Designing a minibinder against a crustacean C-type lectin domain

An arginine projects from a helix of the target, with acidic and aromatic residues around it and a patch of strands and loops nearby. The target is a C-type lectin domain-containing protein from Pleocyemata, possibly a single domain of it, and the binder has 68 residues. All structures and outcomes here are predictions, with no measured affinities behind them.

Target sequence: MGSNTVLASVKSPDIHRDIYEYIIAYGLGGSFWLGASDVAVEGDWHWMDGSRVARGTPYWAIHSSFTGWIQEPDGGAEENCLALDSSMKYYFNDLSCSLLHHAVCEERL

Starting binder: NPNRRGPIVSEGTVEGLRLEVRKYRSYYILYVFALDDDEPIHHQILDSLAELDVYMRAAIDAAKEQLQ

Predicted starting complex, target first:
Amino acid sequence: MGSNTVLASVKSPDIHRDIYEYIIAYGLGGSFWLGASDVAVEGDWHWMDGSRVARGTPYWAIHSSFTGWIQEPDGGAEENCLALDSSMKYYFNDLSCSLLHHAVCEERL
Amino acid sequence: NPNRRGPIVSEGTVEGLRLEVRKYRSYYILYVFALDDDEPIHHQILDSLAELDVYMRAAIDAAKEQLQ
């Protein structure tokens, strides 16, 4: 990532769709890191500009389990990085920061 | 910006929520709104219209949970 570029913040459903469209239109594949973490306070996700990541739908992935369906994030203290997860239609998911993924970047102005 | 959303291919009101299905390049999105709001409570990416039957209940339930 360049000196004036940072991991992206996704703060509207329409921007979320724009990124999704780009990924599928260019056949990029794989998961993509976004610029948020909950390292400071578990479960309290913040973008790089310090603003809070909206909880729940529409951004966070929802998937079924034997106990009903599960709303992300559910990874706990070991999953402190935020991705557009290819296995979940590129909805938000909390993943281990040690994983190797692509990145969505934006320019700081 | 809601002005860049694809054309509506289906819409209606279900269980007090306003639903729209919109067409995009190779997928659709089911949007779920409160009745007088254009900011979606939920948006569900669908690979085809057949997936609407798969995700409709989950999308409605997710939107209701968010409103609680």
């Amino acid at each position: 990532m360049g000196s004036n570029t940072v991991l992206a913040s996704v703060k509207s459903p329409d921007i979320h769709r724009d990124i999704y469209e780009y990924i599928i239109a260019y056949g990029l594949g794989g998961s993509f890191w976004l610029g948020a973490s909950d390292v400071a306070v578990e479960g309290d996700w913040h973008w790089m500009d310090g603003s809070r990541v909206a909880r729940g739908t529409p951004y966070w992935a929802i998937h079924s389990s034997f106990t009903g369906w599960i709303q992300e994030p559910d990874g706990g203290a070991e999953e402190n990085c935020l991705a557009l997860d290819s296995s979940m239609k590129y909805y938000f998911n909390d993943l281990s920061c040690s994983l190797l993924h692509h990145a969505v970047c934006e320019e700081r102005l | 910006n809601p002005n860049r959303r694809g054309p509506i291919v289906s819409e209606g009101t279900v269980e007090g929520l306003r639903l729209e299905v919109r067409k995009y390049r190779s997928y659709y999105i089911l949007y779920v709104f409160a009745l007088d709001d254009d900011e979606p409570i939920h948006h569900q990416i669908l690979d085809s219209l057949a997936e609407l039957d798969v995700y409709m209940r989950a999308a409605i339930d997710a939107a209701k949970e968010q409103l609680q």

That arginine is the target's R17. At the start, the binder's Y24, Y27 and I29 rest against it, its fourth strand makes backbone hydrogen bonds to target T57 and Y91, and its D47 and E51 pair with target K89. Each variant is built on the best design so far and compared with it. Mutations always refer to the binder.

1. Q: What happens with Y24E, I29P and A62W together? A: Predicted affinity decreases sharply. Originally, loop residue Y24 and strand residue I29 lie against target R17, and helix residue A62 meets target T57. The variant cannot be placed reliably, so its contacts are unknown. Proline may disrupt the strand, but no single mutation can be blamed. The starting design stays.

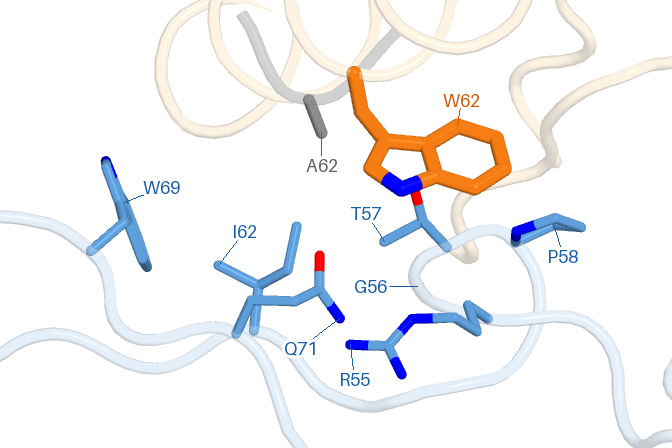
A62W is shown with the old side chain in gray, the new one in orange and target residues, including T57, I62 and W69, in blue. Here and below, any dashes link polar atoms that lie close in one sampled model; only those that persist from model to model count as bonds in the text.

2. Q: How does the pair S26P and Q66E fare? A: Predicted affinity is lower, and the pair is dropped. The binder's S26, in a loop, only grazes target I24, while Q66, on the helix, hydrogen-bonds to the backbone of target R55 and T57. No dependable model of the new complex emerges. Glutamate lacks glutamine's amide donor, which could matter, as could stiffening the loop.

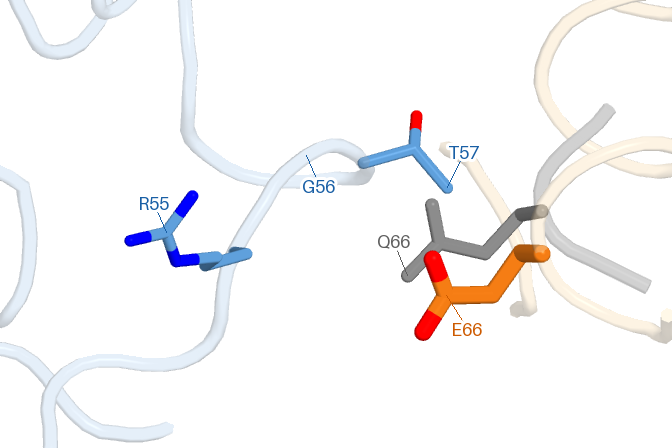
Q66E is shown beside target R55, G56 and T57.

3. Q: What do I29V, H43Q and I45Y do to the binder's strands? A: The modelled interface improves, and all three are carried forward. V29 still touches target R17. Q43 gives up histidine's contacts with target H16 and P58 but hydrogen-bonds to the backbone of target P13. Y45 trades isoleucine's contact with target K89 for packing against H16 and R17, keeps Y20 and Y91, and hydrogen-bonds to H16 and the R17 backbone. A hydroxyl-tipped ring seems suited to this partly polar spot, though this variant cannot divide the credit.

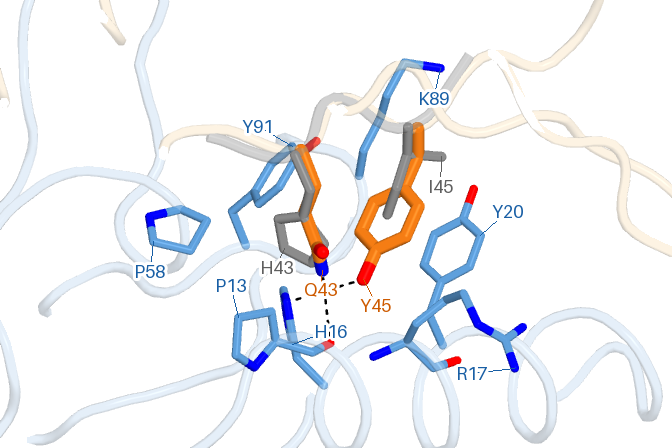
I45Y and H43Q are shown among target P13, H16, R17, Y20 and Y91.

4. Q: What comes of combining Y24M, Y31Q and A62R? A: Predicted affinity is much lower, so none is kept. Beforehand, the binder's Y24 lies against target R17, strand residue Y31 brushes the same arginine, and A62 just reaches target T57 and I62. The variant's placement is too uncertain to reveal new contacts, leaving the cause open.

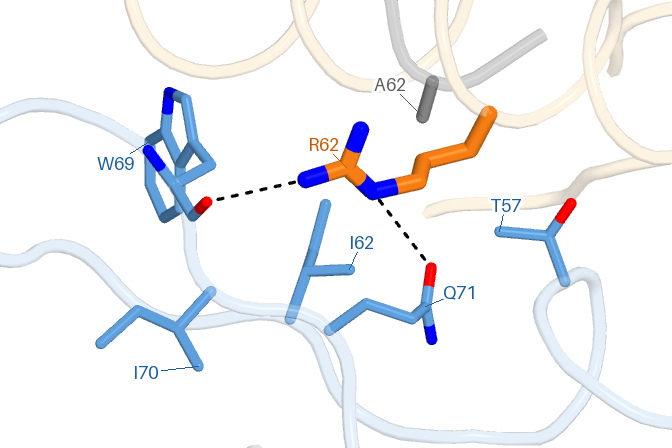
A62R is shown near target T57, I62, W69, I70 and Q71.

5. Q: What is the effect of E39K with Q43P? A: The modelled interface deteriorates, and both are set aside. In the binder's loop, E39 skims target P13, whereas K39 finds no lasting partner. On the strand, P43 keeps the backbone bond to target Y91 and touches target P58, but loses glutamine's packing and hydrogen bond at P13. The binder's P40 also leaves P13, so a looser hold there may explain the result.

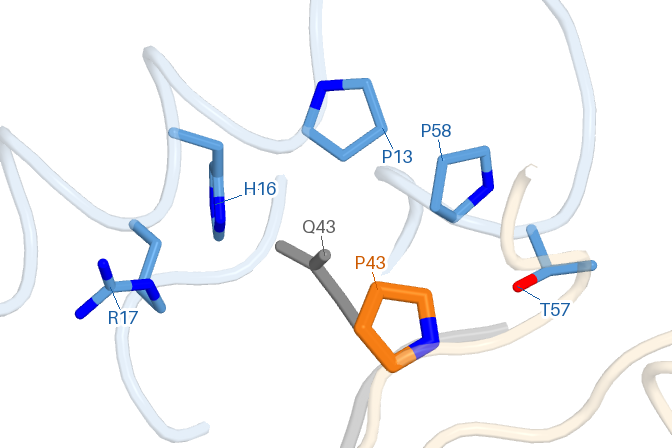
Q43P is shown with target P13, H16, R17, T57 and P58.

6. Q: What if Y45I alone restores the original strand residue? A: Predicted affinity decreases, so tyrosine stays. Isoleucine packs against the target's Y20, K89 and Y91 and preserves the backbone bond to Y91, but loses both packing and hydrogen bonds at H16 and R17. This isolates position 45 and suggests that tyrosine's reach and hydroxyl contribute to the earlier gain.

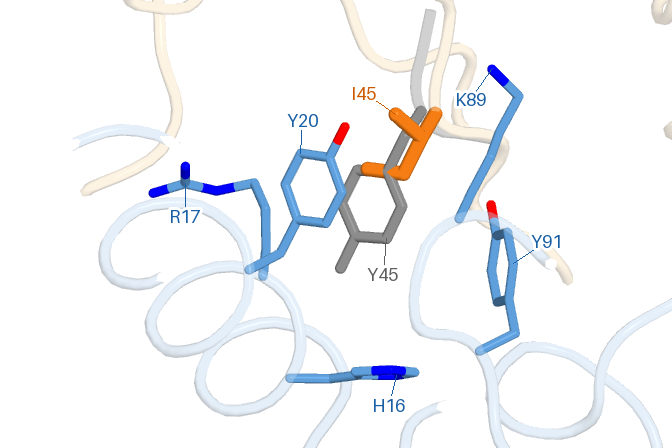
Y45I is shown among target H16, R17, Y20, K89 and Y91.

7. Q: How do I41V and A58P affect the design? A: Predicted affinity is higher, and both join the best design so far. Strand residue 41 makes the same backbone bond to target T57 either way. On the binder's helix, A58 hardly reaches target W69, while P58 sits against it. Proline rings often stack well on tryptophan, a plausible explanation, although neither mutation is tested alone.

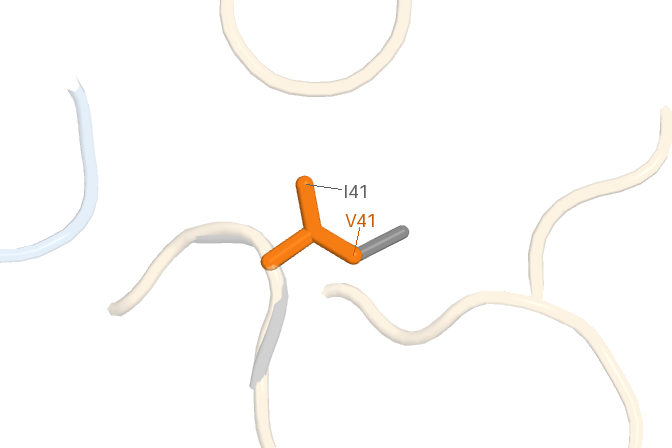
I41V is shown, with no target residue near enough to be drawn.

8. Q: Where do D47E and Q66E lead? A: The pair is computed to be strongly unfavorable and is discarded. The binder's loop residue D47 normally forms a salt bridge with target K89, and Q66 bonds to the backbone of target R55 and T57. With no trustworthy placement for the variant, it is unclear whether the longer acid at 47 or the new charge at 66 costs more.

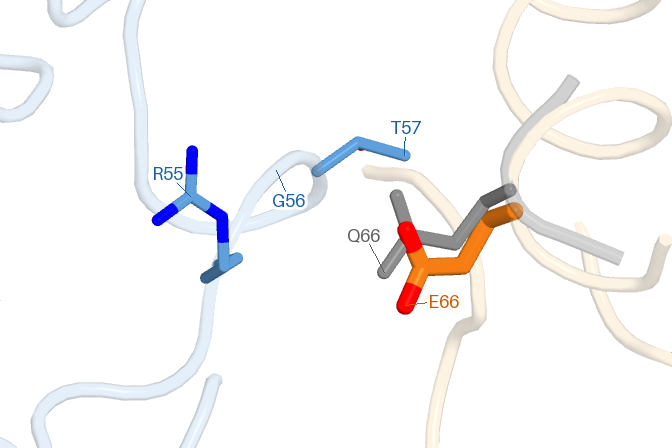
Q66E is shown next to target R55, G56 and T57.

9. Q: And if Q66E is paired with R4A? A: Predicted affinity is lower, and neither is retained. Position 4, in a binder loop, only brushes target R17 before and after. E66 loses glutamine's hydrogen bonds to the backbone of target R55 and T57, along with its packing on G56 and T57. A carboxylate cannot donate to backbone carbonyls, a likely reason that fits every variant containing Q66E, though it never appears alone.

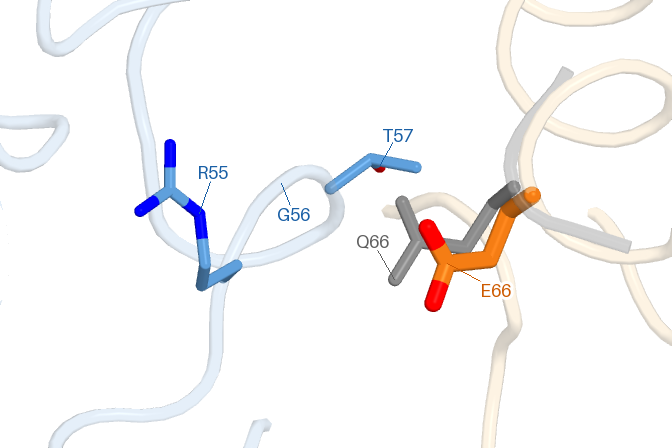
Q66E is shown alongside target R55, G56 and T57.

10. Q: What does Y31W do on the binder's third strand? A: Predicted affinity decreases steeply, and Y31 remains. Tyrosine makes only glancing contact with target R17, whereas tryptophan presses on both P13 and R17. Meanwhile the binder's Q43 exchanges its bond to the target P13 backbone for one to H16. The larger ring may displace its neighbor, but the contacts do not fully explain so large a loss.

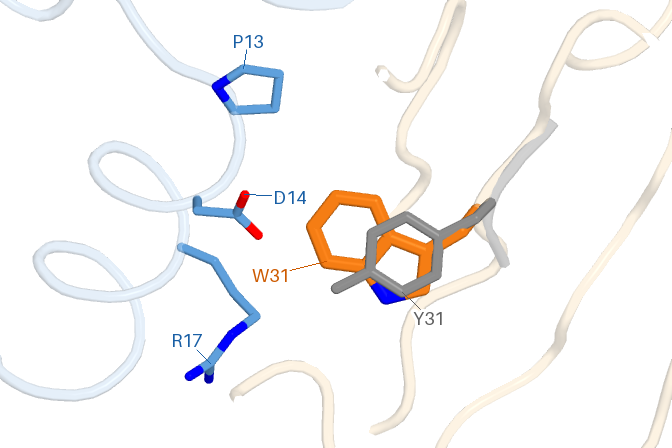
Y31W is shown by target P13, D14 and R17.

11. Q: How does the binder's helix respond to A62L? A: Predicted affinity is essentially unchanged, so alanine stays. Leucine turns faint contacts with target T57 and I62 into packing and also reaches W69, while the binder's Q66 loses touch with target G56. The added nonpolar contact apparently brings no net benefit.

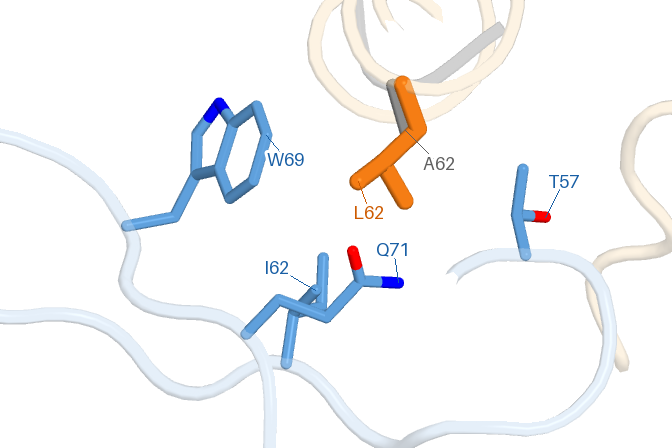
A62L is shown with target T57, I62, W69 and Q71.

12. Q: What about A62F at the same position? A: Predicted affinity increases, and F62 enters the best design so far. Where alanine scarcely meets the target, phenylalanine lies against its I62, W69, I70 and Q71. A flat ring probably covers this largely nonpolar strand surface better than leucine does. The earlier tryptophan came with other mutations, so it says little about ring size here.

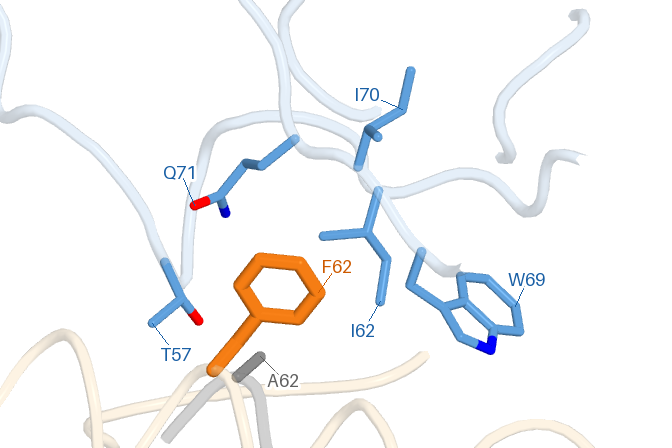
A62F is shown among target T57, I62, W69, I70 and Q71.

13. Q: What follows from M56A, also on the helix? A: The modelled interface is about as good as before, and M56 is left in place. Neither methionine nor alanine holds a contact with the target, which fits the neutral result. The binder's H42 gains packing against target Y91 without evident benefit.

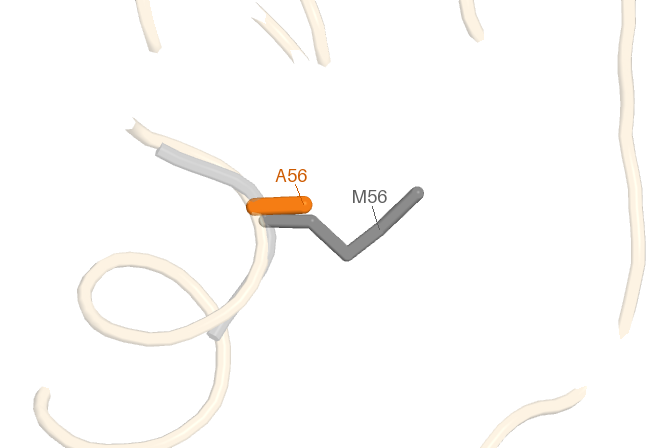
M56A is shown, with no target residue close enough to appear.

14. Q: What does D47Q change in the binder's loop? A: Predicted affinity is far lower, so D47 is kept. Aspartate forms a salt bridge with target K89, but neutral glutamine only skirts the lysine. The binder's Q66 also slips off target G56. As a lone mutation, this points to the charge pair as important, and the earlier D47E variant leaves it doubtful that a longer acid would serve.

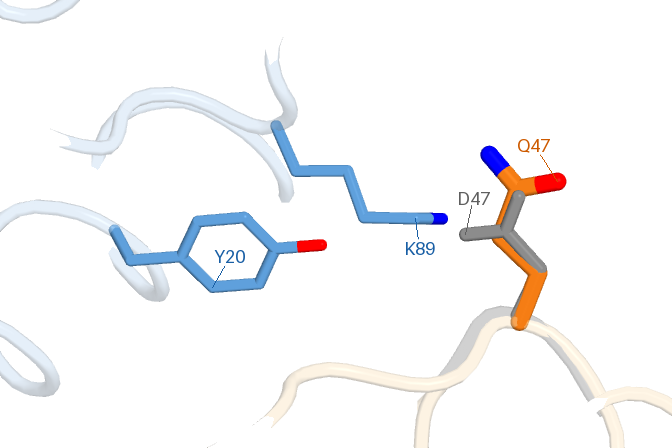
D47Q is shown near target Y20 and K89.

15. Q: How does E39D compare? A: Predicted affinity holds roughly level, and the mutation is not adopted. The binder's E39 now rests on target P13, and the shorter aspartate loses that contact. This loop contact seems to contribute little.

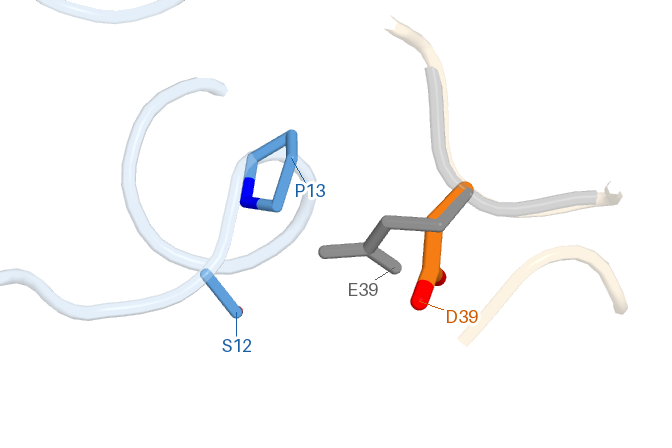
E39D is shown beside target S12 and P13.

16. Q: What results from V29A with Y55R? A: The modelled interface deteriorates markedly, and both are dropped. Strand residue 29 loses its light touch on target R17. On the helix, Y55 packs against target W69 and K89; R55 keeps W69 and bonds to the backbone of target I62, but leaves K89. A positive charge may sit poorly near that lysine, or alanine may weaken the binder's own packing; the two cannot be separated.

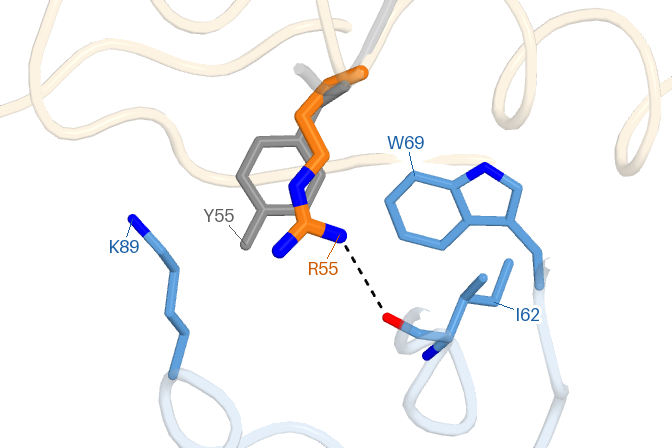
Y55R is shown with target I62, W69 and K89.

17. Q: What happens when the binder's helix carries P58Y? A: The mutation is computed to be highly unfavorable, so proline stays. Tyrosine keeps proline's contact with target W69 and adds target I62, yet the binder's V54 comes off W69 and its Q66 off target G56. The bulky ring may push the helix out of a close fit that compact proline allows.

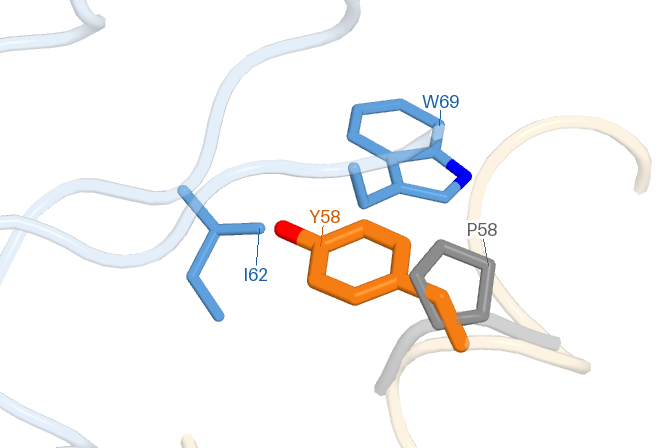
P58Y is shown against target I62 and W69.

18. Q: What is the outcome of Y24R in the binder's loop? A: Predicted affinity is higher, and R24 is kept. Like tyrosine, arginine lies against target R17, but it adds a salt bridge with target E21, which may outweigh the like charges being close. Target R17 also gains hydrogen bonds from the binder's Y31 and R4 backbone and loses one from Y27, while the binder's R5 parts from target D14. The glutamate and methionine tried here could not pair with E21, though both had accompanying mutations.

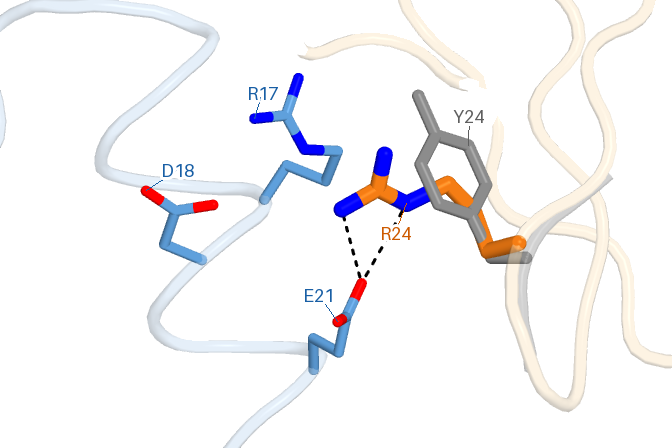
Y24R is shown with target R17, D18 and E21.

The best design overall carries Y24R, I29V, I41V, H43Q, I45Y, A58P and A62F. Its predicted affinity is much higher than the starting design's, and its interface is modelled with confidence.

Final binder: NPNRRGPIVSEGTVEGLRLEVRKRRSYYVLYVFALDDDEPVHQQYLDSLAELDVYMRPAIDFAKEQLQ

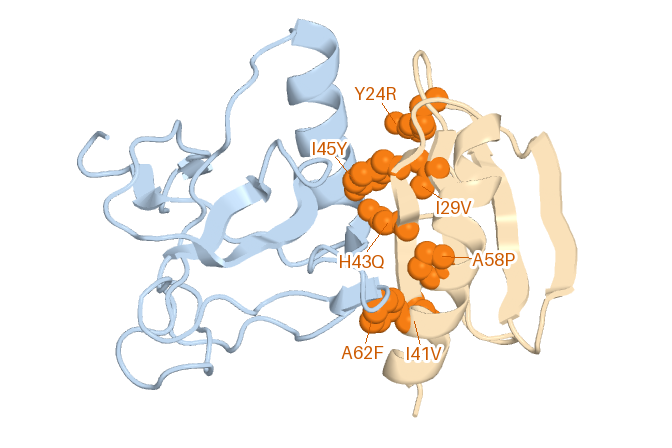
The whole final complex is shown with the target in pale blue, the binder in pale orange and the side chains that differ from the start as orange spheres.

Against the target's helix, the predictions favor a tyrosine at binder position 45 that both packs and hydrogen-bonds around H16 and R17, and an arginine at 24 that reaches E21. The binder's fourth strand keeps its backbone bonds to target T57 and Y91, with Q43 holding target P13. Around target W69, they favor compact proline at binder position 58 and phenylalanine at 62, with Y55 retained. Target K89 is best met by aspartate at 47, and the target backbone at R55 and T57 appears to prefer glutamine at 66.

The predictions argue against neutralizing binder position 47 and against larger rings at 31 or 58, even when these add contacts. With less certainty, since the mutations come in combinations, they also disfavor glutamate at 66, arginine at 55 and proline at strand positions 29 and 43. Shortening the side chain at 39 or 56 makes little computed difference.